Binder design against flagellar FliJ

The target is the flagellar FliJ protein from unclassified Gammaproteobacteria.

Target sequence: MKVKDKTVLWDFLRNKAREKLQKEQSFLAQLDAEINSIEINLKKMSDMKTTYKDQLNSGSQTMLPANRIRLVQNFIARLDETAQMAKEQKERLKGERDAIKSRITENRIEEQKYLSLFERNKAAIQKKESVLEQKLSDQLTQFRWFRAKEKSFQG

Starting binder sequence: MDVEEIIKYANKKFEKRKKSGGGNSLDLLILFMGEIIYFIGEPDEEILKEALNWLKELEENPVYTEEQKKEIRELIKVAEEKIKKIKK

Computed backbone of the complex, before any changes:
Amino acid sequence: MKVKDKTVLWDFLRNKAREKLQKEQSFLAQLDAEINSIEINLKKMSDMKTTYKDQLNSGSQTMLPANRIRLVQNFIARLDETAQMAKEQKERLKGERDAIKSRITENRIEEQKYLSLFERNKAAIQKKESVLEQKLSDQLTQFRWFRAKEKSFQG
Amino acid sequence: MDVEEIIKYANKKFEKRKKSGGGNSLDLLILFMGEIIYFIGEPDEEILKEALNWLKELEENPVYTEEQKKEIRELIKVAEEKIKKIKK
């Protein structure tokens, strides 16, 4: 049986794959946090817009100066632009998240590959060692039987 | 300062921060919180409480830089002071 011992190599490569996976998982967590923050802020901008639109539309706002009405309308316009930017940013980040999830899947497969190679190589080495131990034990038993037989014949 | 000057200033700050933040909506929200507290009329207690709660949530959010959190903390302090004056 021809078995090369590469267990150290496979374990090294498995550990490198695990380190890469841990980095990707950290990036994923940061990206999820950013996406969640954008979602929260979109809700807050929507609430803020509703508050100021209600001020413009209510009877109490008929008493507001024309300059305040213009100021609030300008503010709402900038909120709308910002909300659209946030929606587009969120979609870009979701695309990045999907890419990271794909790389995590690939890295897990790679880690499992090296683990499997390690385990198969270790098992083959152990089988080779077990066969050699059995051969030695058989040789020692044959030697003792031969010596015992030789002593009874001479004696 | 008249309304046209305020609008021009607000638009200029909005465009400048939009450009410097690379289109980051999180940073623009800090600008809007400042405008609510300082510019858009005299906010009532309810608006100030809502803004304060939102600012506290932003301060705890790890996606914001320490420089941004410093600005958020300044706005929190102002909002708390204004709420205190209204209750007196």

Every structure and outcome here is a computed view of the interface, not a laboratory measurement.

1. Binder Ile47 rests on target Thr51, and binder Trp54 on target Lys44 and Met48. Do I47G and W54L compromise predicted recognition of the target? Result: Yes, severely. No reliable bound arrangement emerges. Losing the broad tryptophan ring may matter, but the replacements are not tested separately. The starting sequence remains the working design.

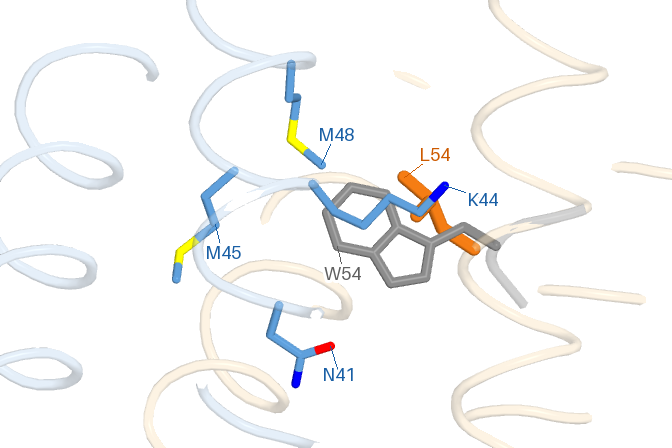
W54L near target Lys44 and Met48, with the old side chain gray, the new one orange and target residues blue. Here and below, any dashes link polar atoms that lie close in one sampled model; only those that persist from model to model count as bonds in the text.

2. Binder Phe14 lies against target Arg78 and Glu81, while binder Glu35 touches target Phe75 and forms a salt bridge with Arg78. Good or bad for predicted binding: F14N with E35K? Result: Very bad. The binder shifts, Asn14 finds no lasting contact, and helix 1 loses its hold on target Asn67, Arg70 and Leu71. Lys35 puts positive charge beside Arg78, probably turning attraction into repulsion.

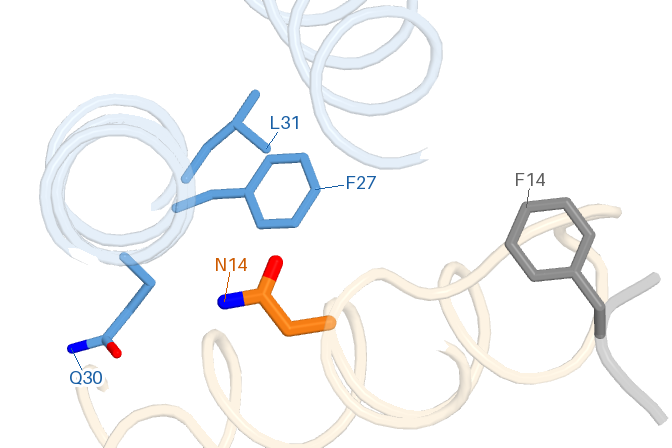
F14N, with target Phe27, Gln30 and Leu31.

3. Binder Ile6 touches target Leu71, and binder Ile47 meets target Thr51. Is the I6Q/I47V variant a predicted improvement over the working design? Result: No, it's on par and is not kept. Gln6 still reaches Leu71, while Val47 only grazes target Tyr52 and Gln55. Neither isoleucine seems essential.

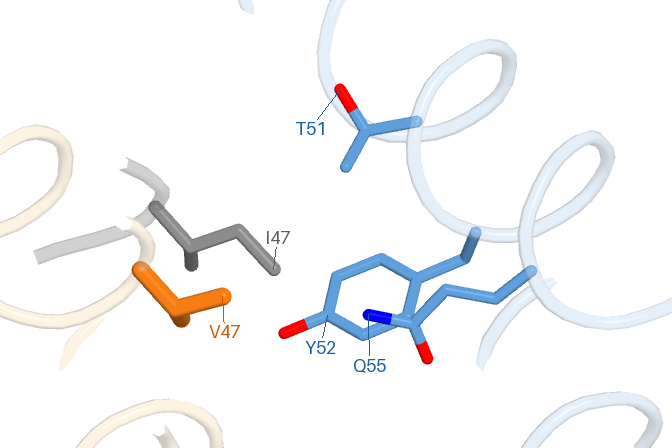
I47V, with target Thr51, Tyr52 and Gln55.

4. Binder Gly23, in a loop, brushes target Met85 and Gln89, and binder Glu57 brushes target Lys44. Is the G23K/E57R variant worth pursuing for binding? Result: No, it is predicted to bind much worse. The backbone of Lys23 hydrogen-bonds to Gln89, but the binder moves, its Ser25 loses a hydrogen bond to Gln89, and Arg57 has no stable partner. The loop may need glycine's flexibility, or arginine may be unwelcome near Lys44.

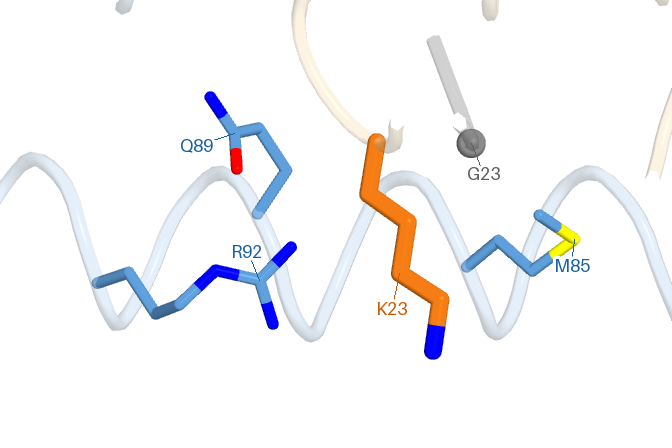
G23K, with target Met85, Gln89 and Arg92.

5. Binder Ile47 contacts target Thr51, and binder Glu50 sits close to target Asp47. Do I47G and E50Q compromise predicted recognition? Result: No, recognition improves, and this becomes the working design. Gln50 hydrogen-bonds to Thr51, Gly47 makes no regular contact, and binder Glu57 and Leu58 settle against target Lys44. Relief of repulsion between the acidic side chains is a plausible reason. Since I47G is tolerated here, suspicion for round 1 falls on W54L.

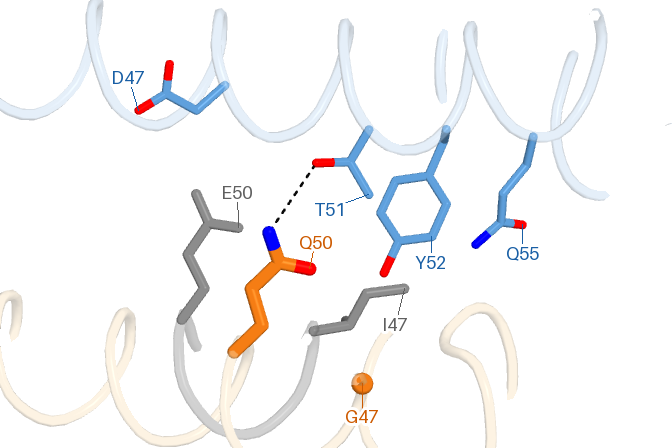
E50Q and I47G, with target Asp47, Thr51, Tyr52 and Gln55.

6. Binder Trp54 now rests on target Asp47 and Met48, and binder Val63 on target Glu34 and Ser37. Good or bad for predicted binding: W54F with V63F? Result: Very bad. The complex cannot be modelled with confidence. Phenylalanine may be too small to stand in for tryptophan, too bulky to stand in for valine, or both.

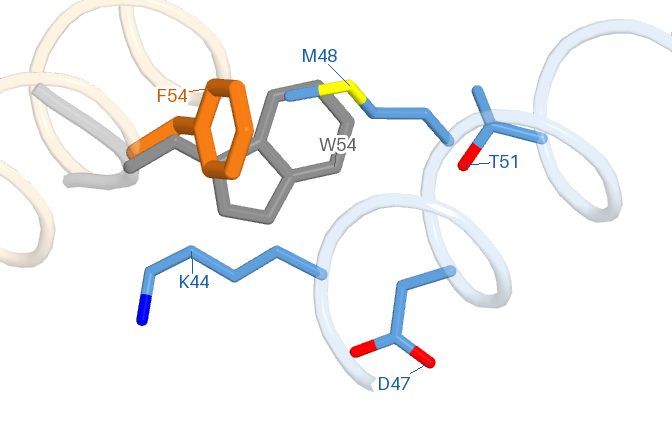
W54F, with target Lys44, Asp47, Met48 and Thr51.

7. Binder Ser25 touches target Ala86 and hydrogen-bonds to Gln89, while binder Phe32 nestles among target Phe75, Arg78, Leu79 and Thr82. Is the S25Q/F32E variant a predicted improvement? Result: No, it's a large step backward. Gln25 merely skims Thr82. Glu32 keeps Phe75 and forms a salt bridge with Arg78, which apparently cannot make up for the lost nonpolar packing and serine hydrogen bonding.

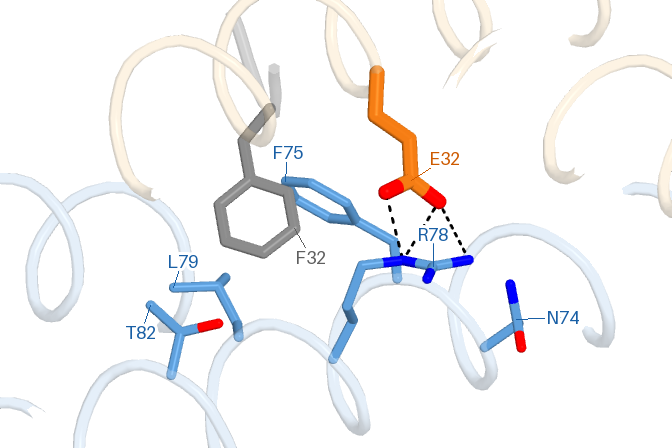
F32E, with target Phe75, Arg78, Leu79 and Thr82.

8. Binder Asn11 hydrogen-bonds to target Asn74 and Arg78, and binder Phe32 fills the patch around target Phe75 and Leu79. Is the N11Y/F32D variant worth pursuing? Result: No, its predicted binding is far worse. No dependable placement is found. Aspartate likely suits that largely oily patch poorly, and tyrosine may not reproduce the compact asparagine's hydrogen bonds.

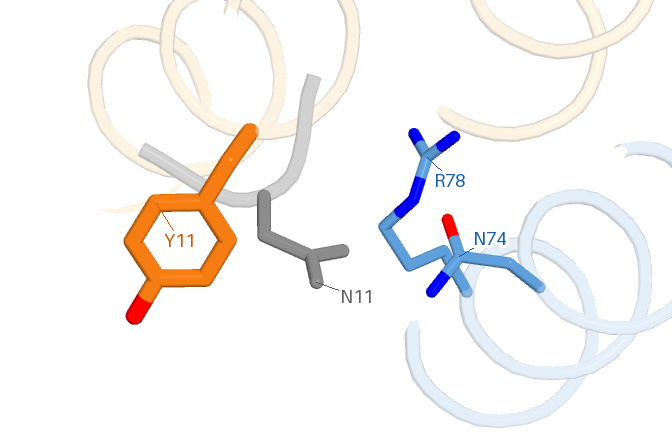
N11Y, with target Asn74 and Arg78.

9. Binder Asn24 lightly touches target Gln89. Binder Ile40 lies against target Tyr52, Leu71 and Phe75, and its backbone hydrogen-bonds to Arg68. Do N24L and I40A compromise predicted recognition? Result: Yes, badly. Leu24 picks up target Ala86, but Ala40 keeps no steady contact. Alanine is probably too short to reach the hydrophobic cluster, though N24L may share the blame.

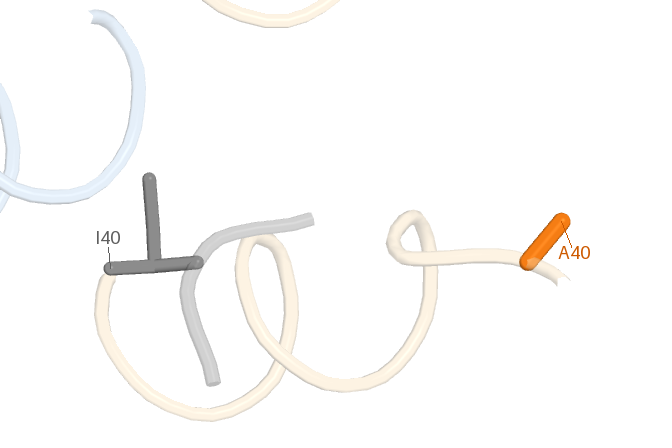
I40A, with no target residue near enough to draw.

10. Binder Phe14 covers target Arg78 and Glu81, and binder Ile36 sits among target Met48, Tyr52 and Phe75. Good or bad for predicted binding: F14V with I36K? Result: Very bad. Val14 retains only Arg78. Lys36 hydrogen-bonds to Tyr52 but gives up the packing, and binder Leu29 and Met33 also lose Met48. A charge seems ill suited to this nonpolar surface.

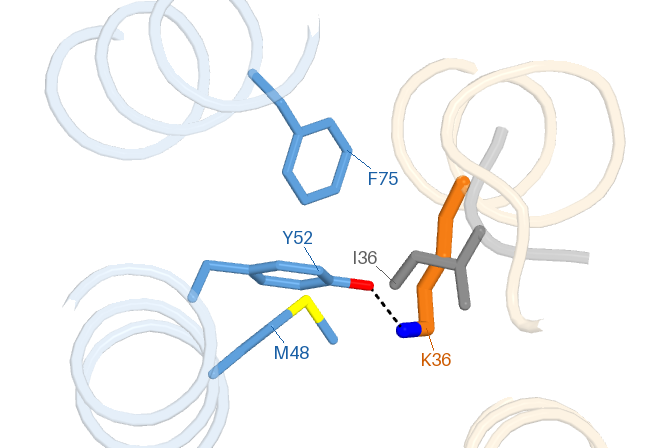
I36K, with target Met48, Tyr52 and Phe75.

11. Binder Phe14 spans target Arg78 and Glu81, and binder Val63 meets target Glu34 and Ser37. Is the F14E/V63L variant a predicted improvement? Result: No, it's a big step backward. Glu14 forms a salt bridge with Arg78 but also faces the like charge of Glu81, and Leu63 keeps only Ser37. An uncharged ring may fit this oppositely charged pair better than an acid does.

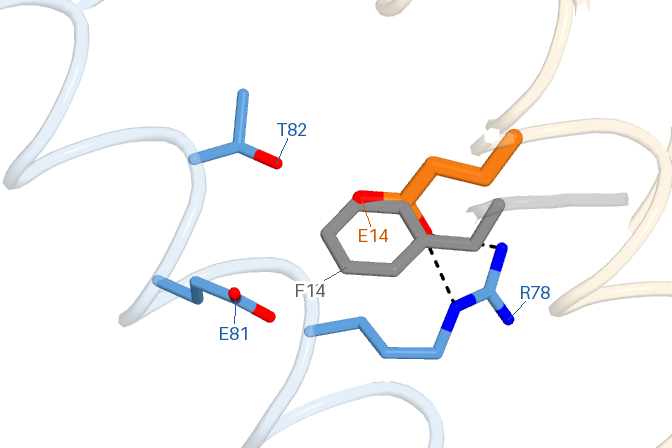
F14E, with target Arg78, Glu81 and Thr82.

12. Binder Asn11 hydrogen-bonds to target Asn74 and Arg78, one helical turn from where binder Phe14 meets Arg78 and Glu81. Is the N11E/F14Y variant worth pursuing? Result: No, it is expected to bind much worse. Its position on the target is uncertain, so contacts cannot explain why such modest replacements cost so much.

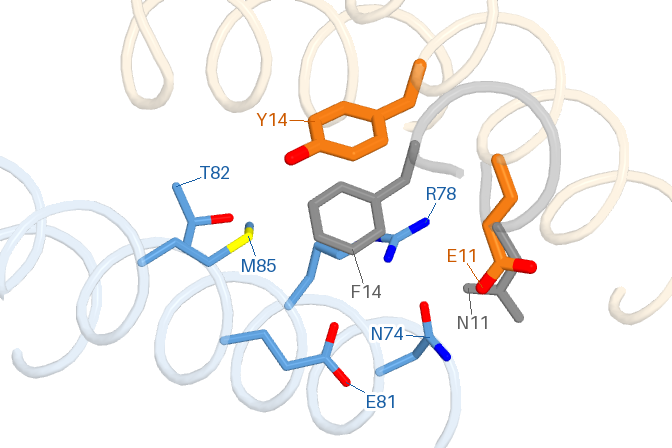
F14Y and N11E, with target Asn74, Arg78, Glu81, Thr82 and Met85.

13. Binder Gly23 grazes target Met85, Gln89 and Arg92, while binder Phe32 presses on target Phe75, Arg78, Leu79 and Thr82. Do G23W and F32A compromise predicted recognition? Result: Yes, severely. No credible complex appears. Alanine may leave the patch underfilled, and tryptophan may crowd or stiffen the loop.

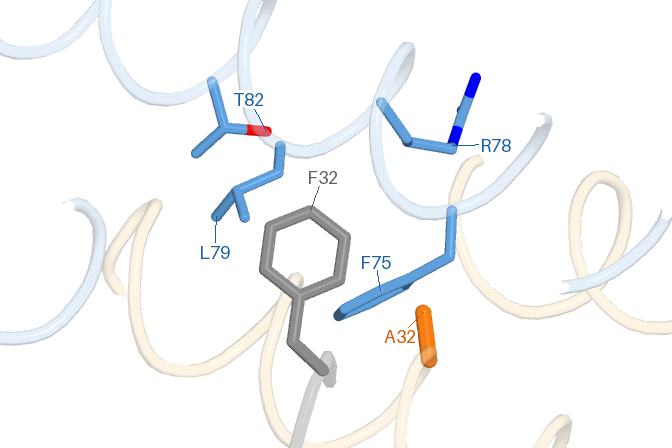
F32A, with target Phe75, Arg78, Leu79 and Thr82.

14. Binder Ile6 touches target Leu71, and binder Leu26 touches target Asn41. Good or bad for predicted binding: I6G with L26E? Result: Neither good nor bad, so the working design stays. Gly6 drops out of steady contact, Glu26 just brushes target Ser37 and Asn41, and binder Leu29 gains target Met45. Both replaced side chains appear peripheral.

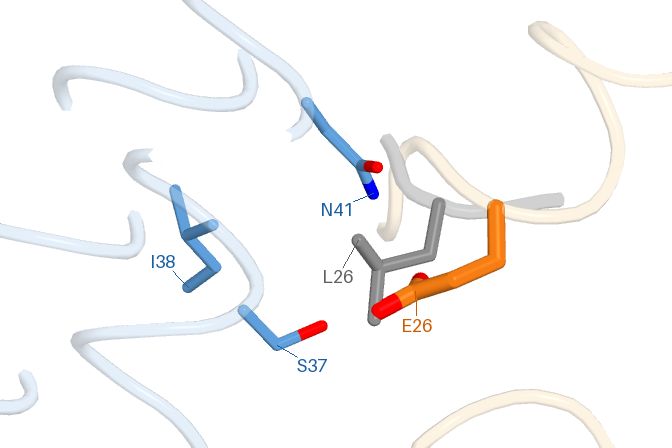
L26E, with target Ser37, Ile38 and Asn41.

15. Binder Ser25 meets target Ala86 and hydrogen-bonds to Gln89, and binder Val63 lies on target Glu34 and Ser37. Is the S25R/V63I variant a predicted improvement? Result: No, it's a major step backward. The binder finds no convincing position. Every variant enlarging either residue has done poorly, suggesting limited room, although each carried another replacement too.

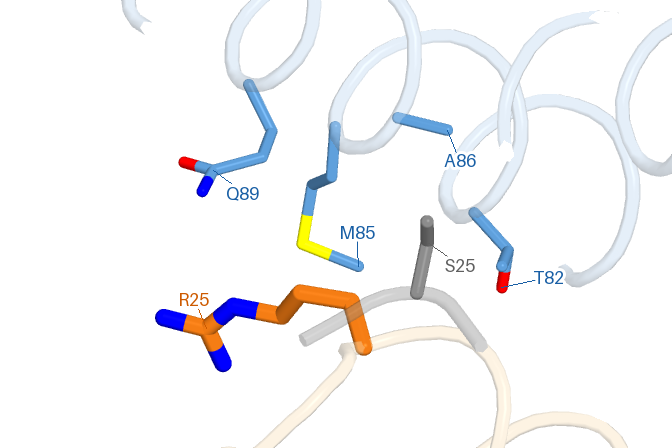
S25R, with target Thr82, Met85, Ala86 and Gln89.

16. Binder Leu26 rests on target Asn41, and binder Phe32 on target Phe75, Arg78, Leu79 and Thr82. Is the L26N/F32L variant worth pursuing? Result: Yes, it is predicted to bind better and becomes the working design. Leu32 keeps all of phenylalanine's partners, while Asn26 only skims Asn41. Binder Leu29 moves from target Met48 to Met45, and the backbone of binder Gly23 gains a hydrogen bond to target Arg92. Position 32 seems to need hydrophobic bulk rather than an aromatic ring, but neither replacement can take sole credit.

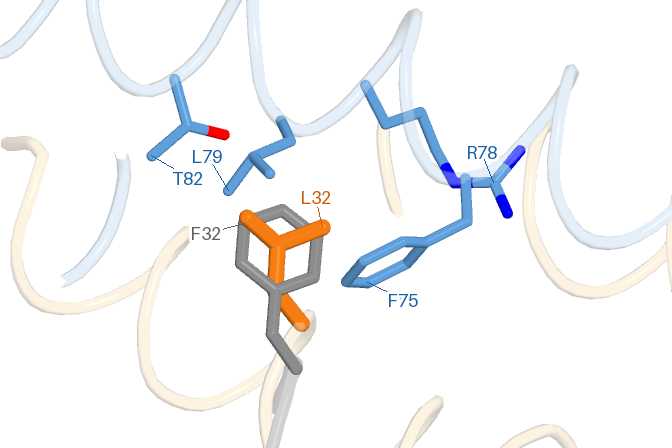
F32L, with target Phe75, Arg78, Leu79 and Thr82.

17. Binder Ile6 contacts target Leu71, and binder Asp44 hydrogen-bonds to target Gln55. Do I6K and D44N compromise predicted recognition? Result: No, recognition is essentially unaffected, and the pair is not kept. Lys6 grazes Leu71, and Asn44 makes only faint contact with target Thr51, Tyr52, Gln55 and Arg68. The lost hydrogen bond apparently contributes little.

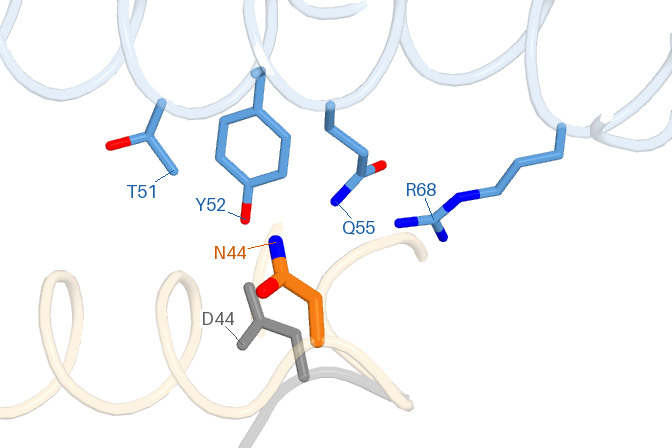
D44N, with target Thr51, Tyr52, Gln55 and Arg68.

The best design overall comes from round 16 and carries L26N, F32L, I47G and E50Q. Its interface is modelled confidently, and it is predicted to bind better than the start.

Final binder sequence: MDVEEIIKYANKKFEKRKKSGGGNSNDLLILLMGEIIYFIGEPDEEGLKQALNWLKELEENPVYTEEQKKEIRELIKVAEEKIKKIKK

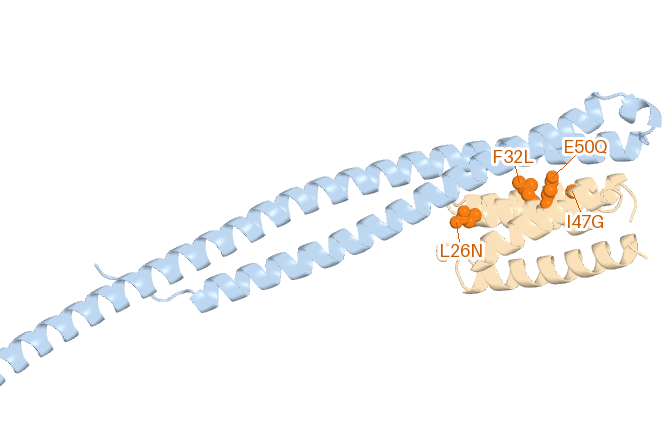
The final complex, with the target pale blue, the binder pale orange and side chains that differ from the start as orange spheres.

Because replacements came in pairs, preferences at single positions remain inferences. The predictions favor substantial hydrophobic side chains on binder helix 2: leucine or phenylalanine at 32 and isoleucine at 36 and 40, covering target Met48, Tyr52, Leu71, Phe75 and Leu79. Around target Arg78, they favor keeping binder Asn11 for hydrogen bonding, Phe14 for packing and Glu35 for a salt bridge.

They also favor the binder's large Trp54 against target Lys44, Met45 and Met48, compact Val63 by target Ser37, and small Gly23 and Ser25 near target Arg92 and Gln89. Neutral glutamine looks preferable to glutamate at binder position 50, near target Asp47. Binder positions 6, 26, 44 and 47 appear forgiving.

The predictions argue against charged or very small residues on the hydrophobic face, positive charge at binder position 35, and extra bulk at 23, 25 or 63. Variants that trade central packing for a new salt bridge or hydrogen bond fare poorly in the models.